# Designing a minibinder against UPF0310 protein SAMN05444679_12085

The target is UPF0310 protein SAMN05444679_12085, from Pseudomonadota.

Target sequence: MNRRNWIAIASAEHARRGRDHAGLGFMQVGHGKLAPLRRLAPGDRVAYYAPATVLHGTDKLQSFVSIGVVQKGEPYEADMGGGFVAWRRDVGYVAAQEAPILPLIDHLDFVEDPKRWGYKLRFGLLEVSDHDIHLIAGAMNASIRALDL

Starting binder sequence: QELAPGATPRSVRLLKRSLRRILRIAEERDLGPERFKDRVEAAARRYGIYDEAAMDMARELAEE

Co-folded model of the target and the binder:
Amino acid sequence: MNRRNWIAIASAEHARRGRDHAGLGFMQVGHGKLAPLRRLAPGDRVAYYAPATVLHGTDKLQSFVSIGVVQKGEPYEADMGGGFVAWRRDVGYVAAQEAPILPLIDHLDFVEDPKRWGYKLRFGLLEVSDHDIHLIAGAMNASIRALDL
Amino acid sequence: QELAPGATPRSVRLLKRSLRRILRIAEERDLGPERFKDRVEAAARRYGIYDEAAMDMARELAEE
Repeated sequence: MNRRNWIAIASAEHARRGRDHAGLGFMQVGHGKLAPLRRLAPGDRVAYYAPATVLHGTDKLQSFVSIGVVQKGEPYEADMGGGFVAWRRDVGYVAAQEAPILPLIDHLDFVEDPKRWGYKLRFGLLEVSDHDIHLIAGAMNASIRALDL
Repeated sequence: QELAPGATPRSVRLLKRSLRRILRIAEERDLGPERFKDRVEAAARRYGIYDEAAMDMARELAEE
């Protein structure tokens, strides 16, 4: 069974919350939507790209902030407070350093036009090649073995 | 048949023009998906087109 690889996109604040969660880490996509989470399967790898530090920030963080492996189980609802419910999947995040995307642009398979490298990142979740997830893991100093690469 | 009950060739043409502008801004500023989606949905409502249809149009235009 071939395991797939993904880039998910969120502000660093949101991605770091899932990474640093007490217990098992988690992910949310599309502001807590279910449908994108159904595209993922246990064993898939996910790296989070953060354009900015906070959702409405004007900074250009432009960095990968977490990387991990989708865990067993189905998507589940989480109460975010104030009547807001978001869908999550559990992720086993590995030890990693945050790393900027810009040095990788010319080497990433998903980037077909370097002048428009961000256009696929607008939509919240992007499937990427084994080459791309290896490159990202390397930039982040993440264990290849821990990602089962 | 998923655009909107009242969609016209003109309203679709105008929405696509707006979406191309939104795509340029998103690339320049590296907008995250939530801020990009907000701008697309605002444009969709302006021209009376369903949000999902406008997002599909934006995806197609991004791949041109």

All structures and binding effects described here are predicted by computer, not measured in experiments.

## D30M

Q: What does D30M, in the loop after the binder's first helix, do to the starting design?

A: Predicted binding is far weaker. The binder's D30 hydrogen-bonds to the target's Y49 and Q62 and forms a salt bridge with target R122. Methionine has neither the charge nor the oxygens for these bonds, which probably explains why the design cannot be placed reliably on the target. The starting design remains the reference, the best so far, against which a change is judged.

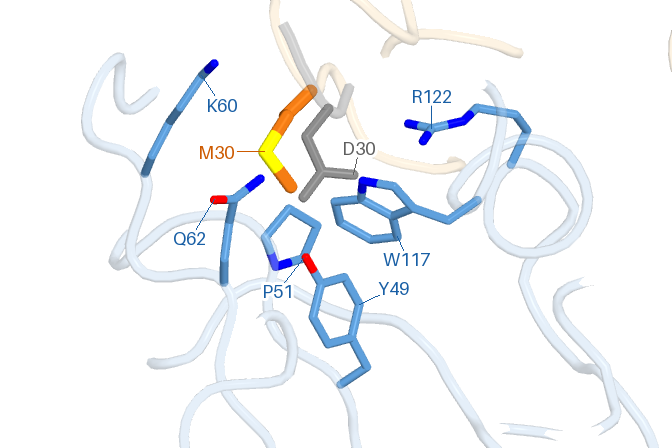
D30M laid onto the reference pose near target Y49, Q62 and R122, with the old side chain gray, the new one orange and target residues blue. Only one of the repeated predictions is pictured each time, with dashes for its possible hydrogen bonds; the description keeps to bonds found in a majority of the models.

## E34K

Q: How does the binder fare with E34K, in its second helix?

A: It ranks far worse. E34 lies against the target's H31 and L55, whereas the lysine design has no dependable binding position. Lysine is longer and reverses the charge, and either difference could be unwelcome on a target surface rich in basic residues. E34 stays.

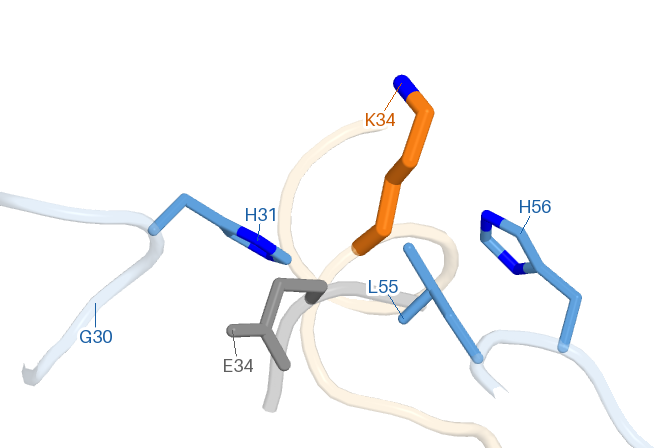
E34K beside target H31, L55 and H56.

## A26Y

Q: What follows from A26Y, in the binder's first helix?

A: The design comes out far behind in the prediction. A26 rests against target R122 and makes a backbone hydrogen bond to it. With tyrosine, the binder's placement becomes uncertain. Such a close approach likely leaves too little room for an aromatic ring, and alanine is kept.

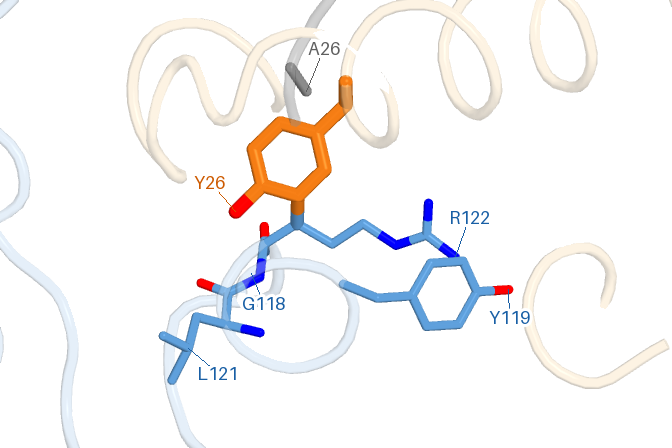
A26Y near target G118, Y119, L121 and R122.

## E27D

Q: What is the effect of E27D, one residue further along the binder?

A: The design is predicted to bind more tightly. E27 touches target R116, hydrogen-bonds to the backbone of W117, G118 and Y119, and forms a salt bridge with R122. The shorter D27 loses that bridge and keeps only the hydrogen bond to G118, while nestling against R116, G118 and Y119.

Elsewhere, binder L23 now meets target Y119, binder A58 meets target F123, and a backbone hydrogen bond to target R116 passes from binder A62 to L61. The shorter side chain may let the helices settle closer to the target. This design becomes the reference.

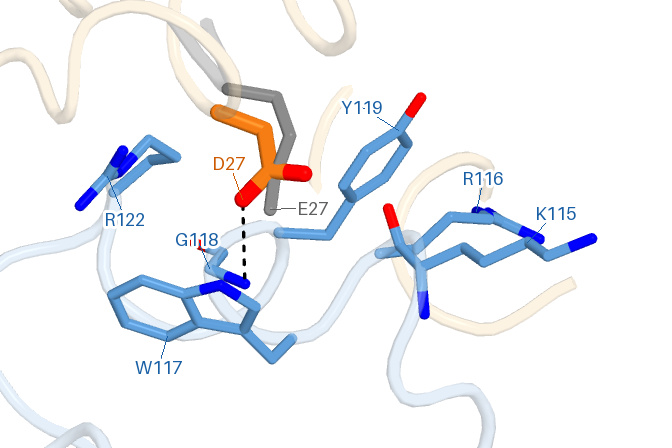
E27D beside the target stretch from K115 to Y119, and R122.

## E34D

Q: What happens when E34D makes the same shortening in the binder's second helix?

A: The modelled interface deteriorates sharply. D34 keeps the contact with target L55 but leaves H31, instead touching H56 and hydrogen-bonding to its backbone. Across the interface, binder D27 gains salt bridges with target R116 and R122 but loses G118. Binder D30 picks up target W117, and binder L23 comes away from target Y119.

The shorter reach seems to shift the binder into a poorer fit, despite the new salt bridges. The reference keeps E34.

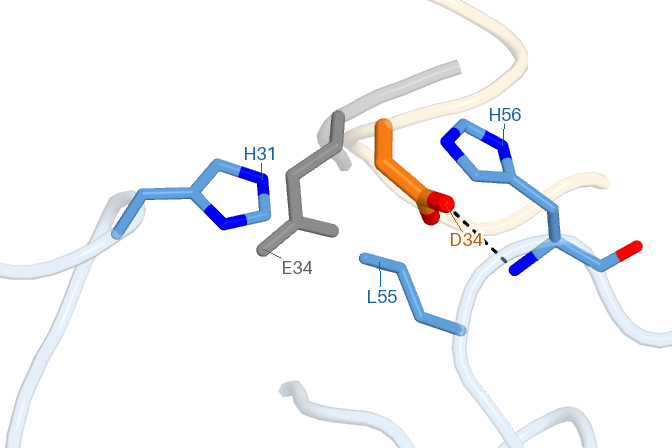
E34D with target H31, L55 and H56.

## D30P

Q: How does D30P, in the binder's loop, compare with the reference?

A: It is predicted to bind much more weakly. In the reference, D30 sits against target Y49 and P51 and bonds to Y49, Q62 and R122. The proline design finds no convincing position. Proline constrains the backbone, but like methionine it also removes the carboxylate, the simplest explanation for both results. D30 stays.

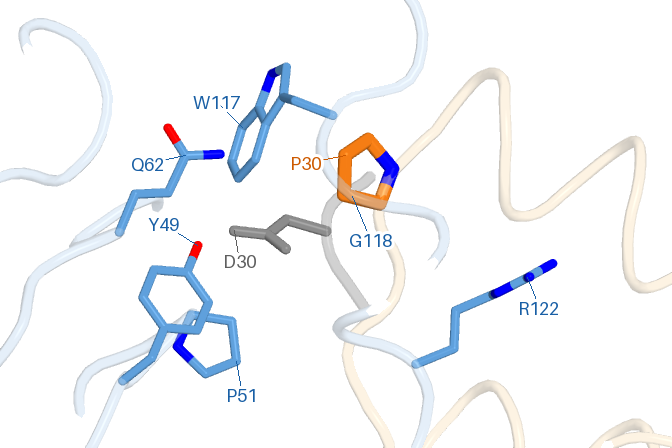
D30P among target Y49, P51, Q62 and R122.

## A62F

Q: What does A62F do in the binder's third helix?

A: The design ranks far worse. A62 tucks against the target's Y119 and F123, and with phenylalanine the complex is no longer predicted with confidence. Aromatic rings often pair well, but here the target's rings probably already fill the space around the alanine methyl group. The change is dropped.

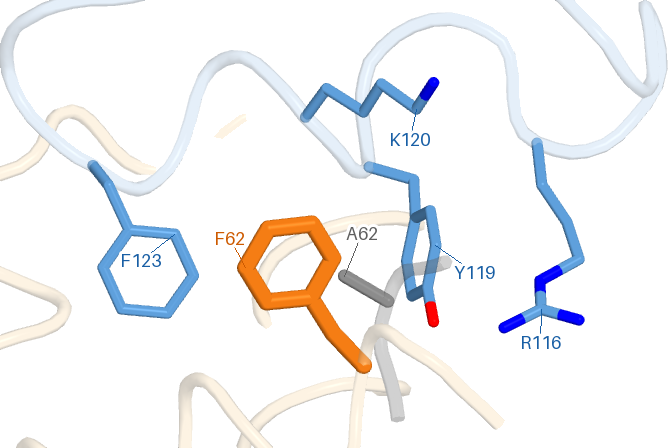
A62F near target R116, Y119, K120 and F123.

## P33A

Q: What comes of P33A, near the start of the binder's second helix?

A: Predicted binding weakens greatly. P33 fits against target I9, R122 and G124, while the alanine design has no well-defined place on the target. The proline ring may both fill this patch and hold the start of the helix in shape, jobs that alanine would do less well. Proline is retained.

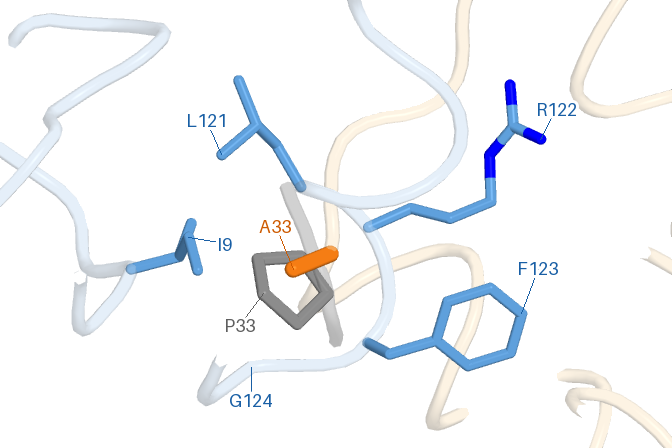
P33A beside target I9, R122 and G124.

## D27N

Q: How does the binder respond to D27N, in its first helix?

A: The modelled interface improves. Like D27, N27 lies against target R116, G118 and Y119 and hydrogen-bonds to the backbone of G118. It also gains a hydrogen bond to the backbone of target K115.

Asparagine is about the size of aspartate, but its amide can donate hydrogen bonds as well as accept them. That plausibly suits a stretch of exposed backbone better than a negative charge does. N27 is carried forward in the new reference.

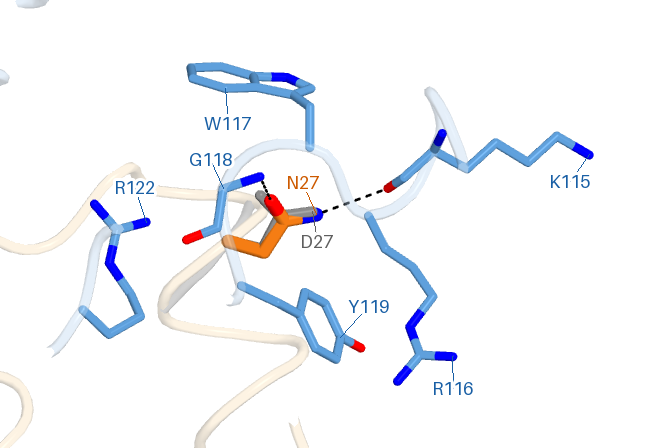
D27N next to target K115, R116, G118 and Y119.

## N27W

Q: What does N27W do at that same binder position?

A: It comes out far behind in the prediction. N27 bonds to the backbone of target K115 and G118, whereas the tryptophan design cannot be positioned with any certainty. A bulky ring system probably neither fits here nor reproduces those bonds. Together with the glutamate and aspartate results, this suggests a site for a short polar side chain. N27 stays.

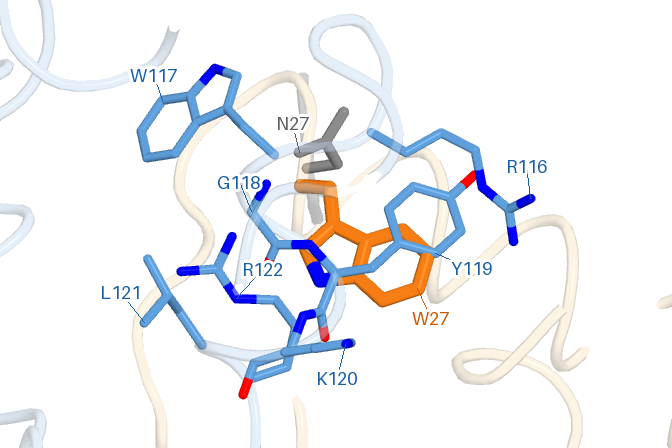
N27W laid onto the reference pose, beside the target stretch from R116 to R122.

## F36N

Q: What is the outcome of F36N, in the binder's second helix?

A: The design is predicted to bind far more weakly. F36 presses against target R122 and F123, and no trustworthy complex emerges with asparagine. A phenyl ring offers a broad nonpolar face to both an arginine and another ring, which a small amide likely cannot replace. F36 is kept.

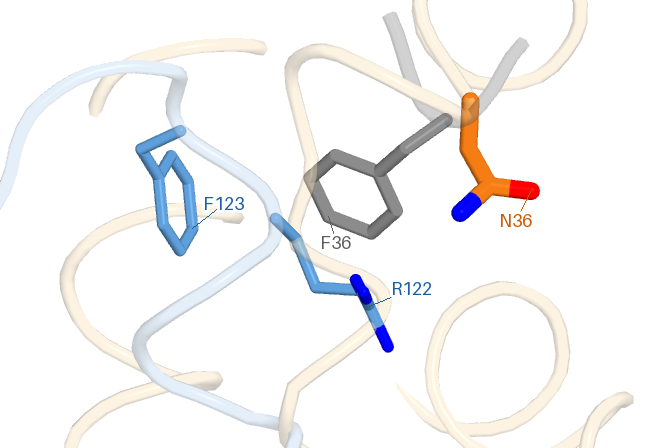
F36N laid onto the reference pose, with target R122 and F123.

## E34Q

Q: Where does E34Q, in the binder's second helix, leave the design?

A: Predicted binding is about the same. E34 touches target H31 and L55. Q34 gives up L55 but stays against H31 and hydrogen-bonds to it.

Negative charge therefore seems dispensable here. Glutamine shares glutamate's length, unlike the shorter aspartate and the longer, positive lysine, so reaching H31 with a suitable polar group may be what matters. The reference keeps E34.

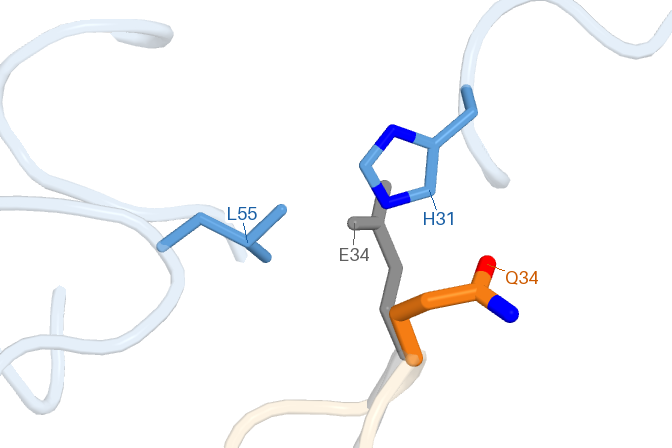
E34Q beside target H31 and L55.

## E64D

Q: What does E64D do at the binder's C-terminus?

A: The design ranks level with the reference. E64 only grazes target R116, while D64 makes a backbone hydrogen bond to it. Meanwhile, binder E63 loses a salt bridge with target K120. The gain and loss may cancel, or contacts at this end of the chain may count for little. The change is not adopted.

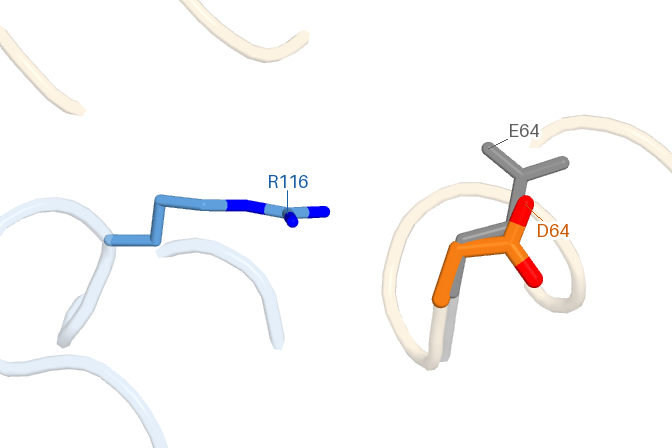
E64D near target R116.

## L61V

Q: How does L61V, in the binder's third helix, affect the prediction?

A: The modelled interface is about as good as before. The reference's L61 has no lasting contact with the target, and neither does V61, which may be why the swap is tolerated. The salt bridge between binder E63 and target K120 again disappears without evident cost, suggesting that it contributes little. L61 stays.

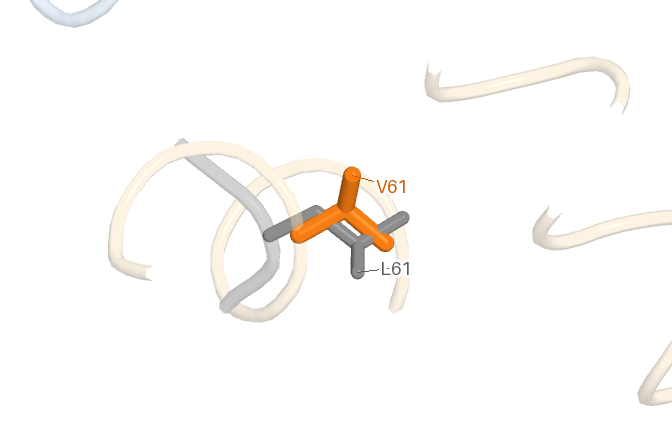
L61V, with no target residue close enough to be drawn.

## A58F

Q: What results from A58F, a turn earlier in that binder helix?

A: Predicted binding is much weaker. A58 lies against target F123, and the phenylalanine design has no reliable docking position. As at binder position 62, a large ring probably crowds a spot where alanine lets the helix come close. Alanine is retained.

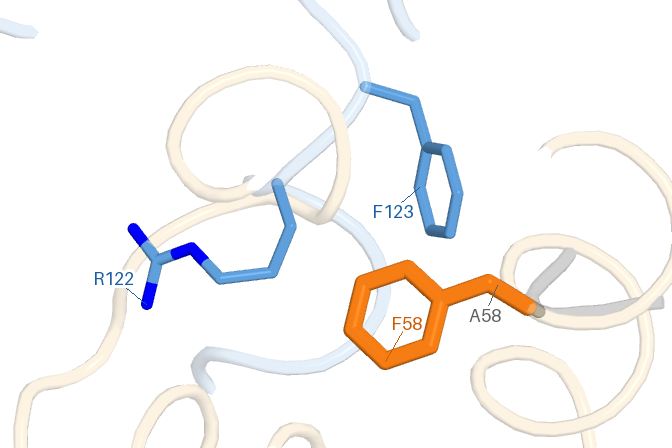
A58F laid onto the reference pose, near target R122 and F123.

## R59N

Q: How does the design fare with R59N, also in the binder's third helix?

A: It ranks far worse. R59 lies along target F123, and with asparagine the binder's placement is in doubt. Arginine's long chain and flat, charged tip can cover an aromatic ring that asparagine may struggle to reach. Asparagine also favors helices less, which could add to the loss. R59 stays.

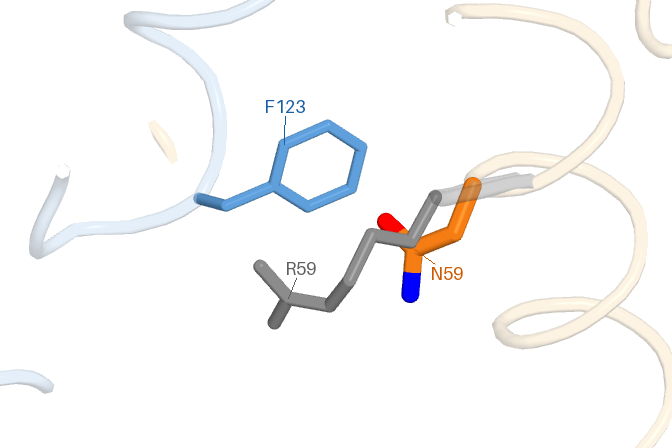
R59N beside target F123.

## The final design

The best design overall differs from the start only by E27N, reached through E27D and then D27N. It ranks far better than the starting design, and its interface is predicted with confidence.

Final binder sequence: QELAPGATPRSVRLLKRSLRRILRIANERDLGPERFKDRVEAAARRYGIYDEAAMDMARELAEE

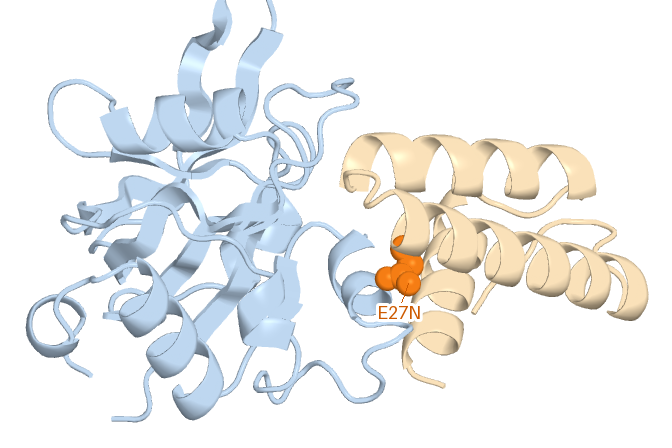
The final complex, with the target pale blue, the binder pale orange and the changed side chain at position 27 as orange spheres.

## What this target wants from a binder

The predictions favor a binder that gathers around the target's Y119, R122 and F123. At binder position 27 they favor a short polar side chain, preferably asparagine, to meet the backbone of target K115 and G118. Position 30 does best with aspartate, linking target Y49, Q62 and R122. Position 34 takes glutamate or glutamine, which reach target H31.

Close fit appears to carry the rest. The predictions favor proline at binder position 33 against target I9, R122 and G124, phenylalanine at 36 against R122 and F123, and arginine at 59 along F123. Small alanines suit positions 26, 58 and 62, while 61 and 64 tolerate the conservative changes tried.

The modelled results argue against aromatic bulk at binder positions 26, 27, 58 and 62, removing the carboxylate at 30, lysine or aspartate at 34, and smaller side chains at 33, 36 and 59. Extra salt bridges are no guarantee of stronger predicted binding on this target, where snug fit and well-placed hydrogen bonds seem to matter more.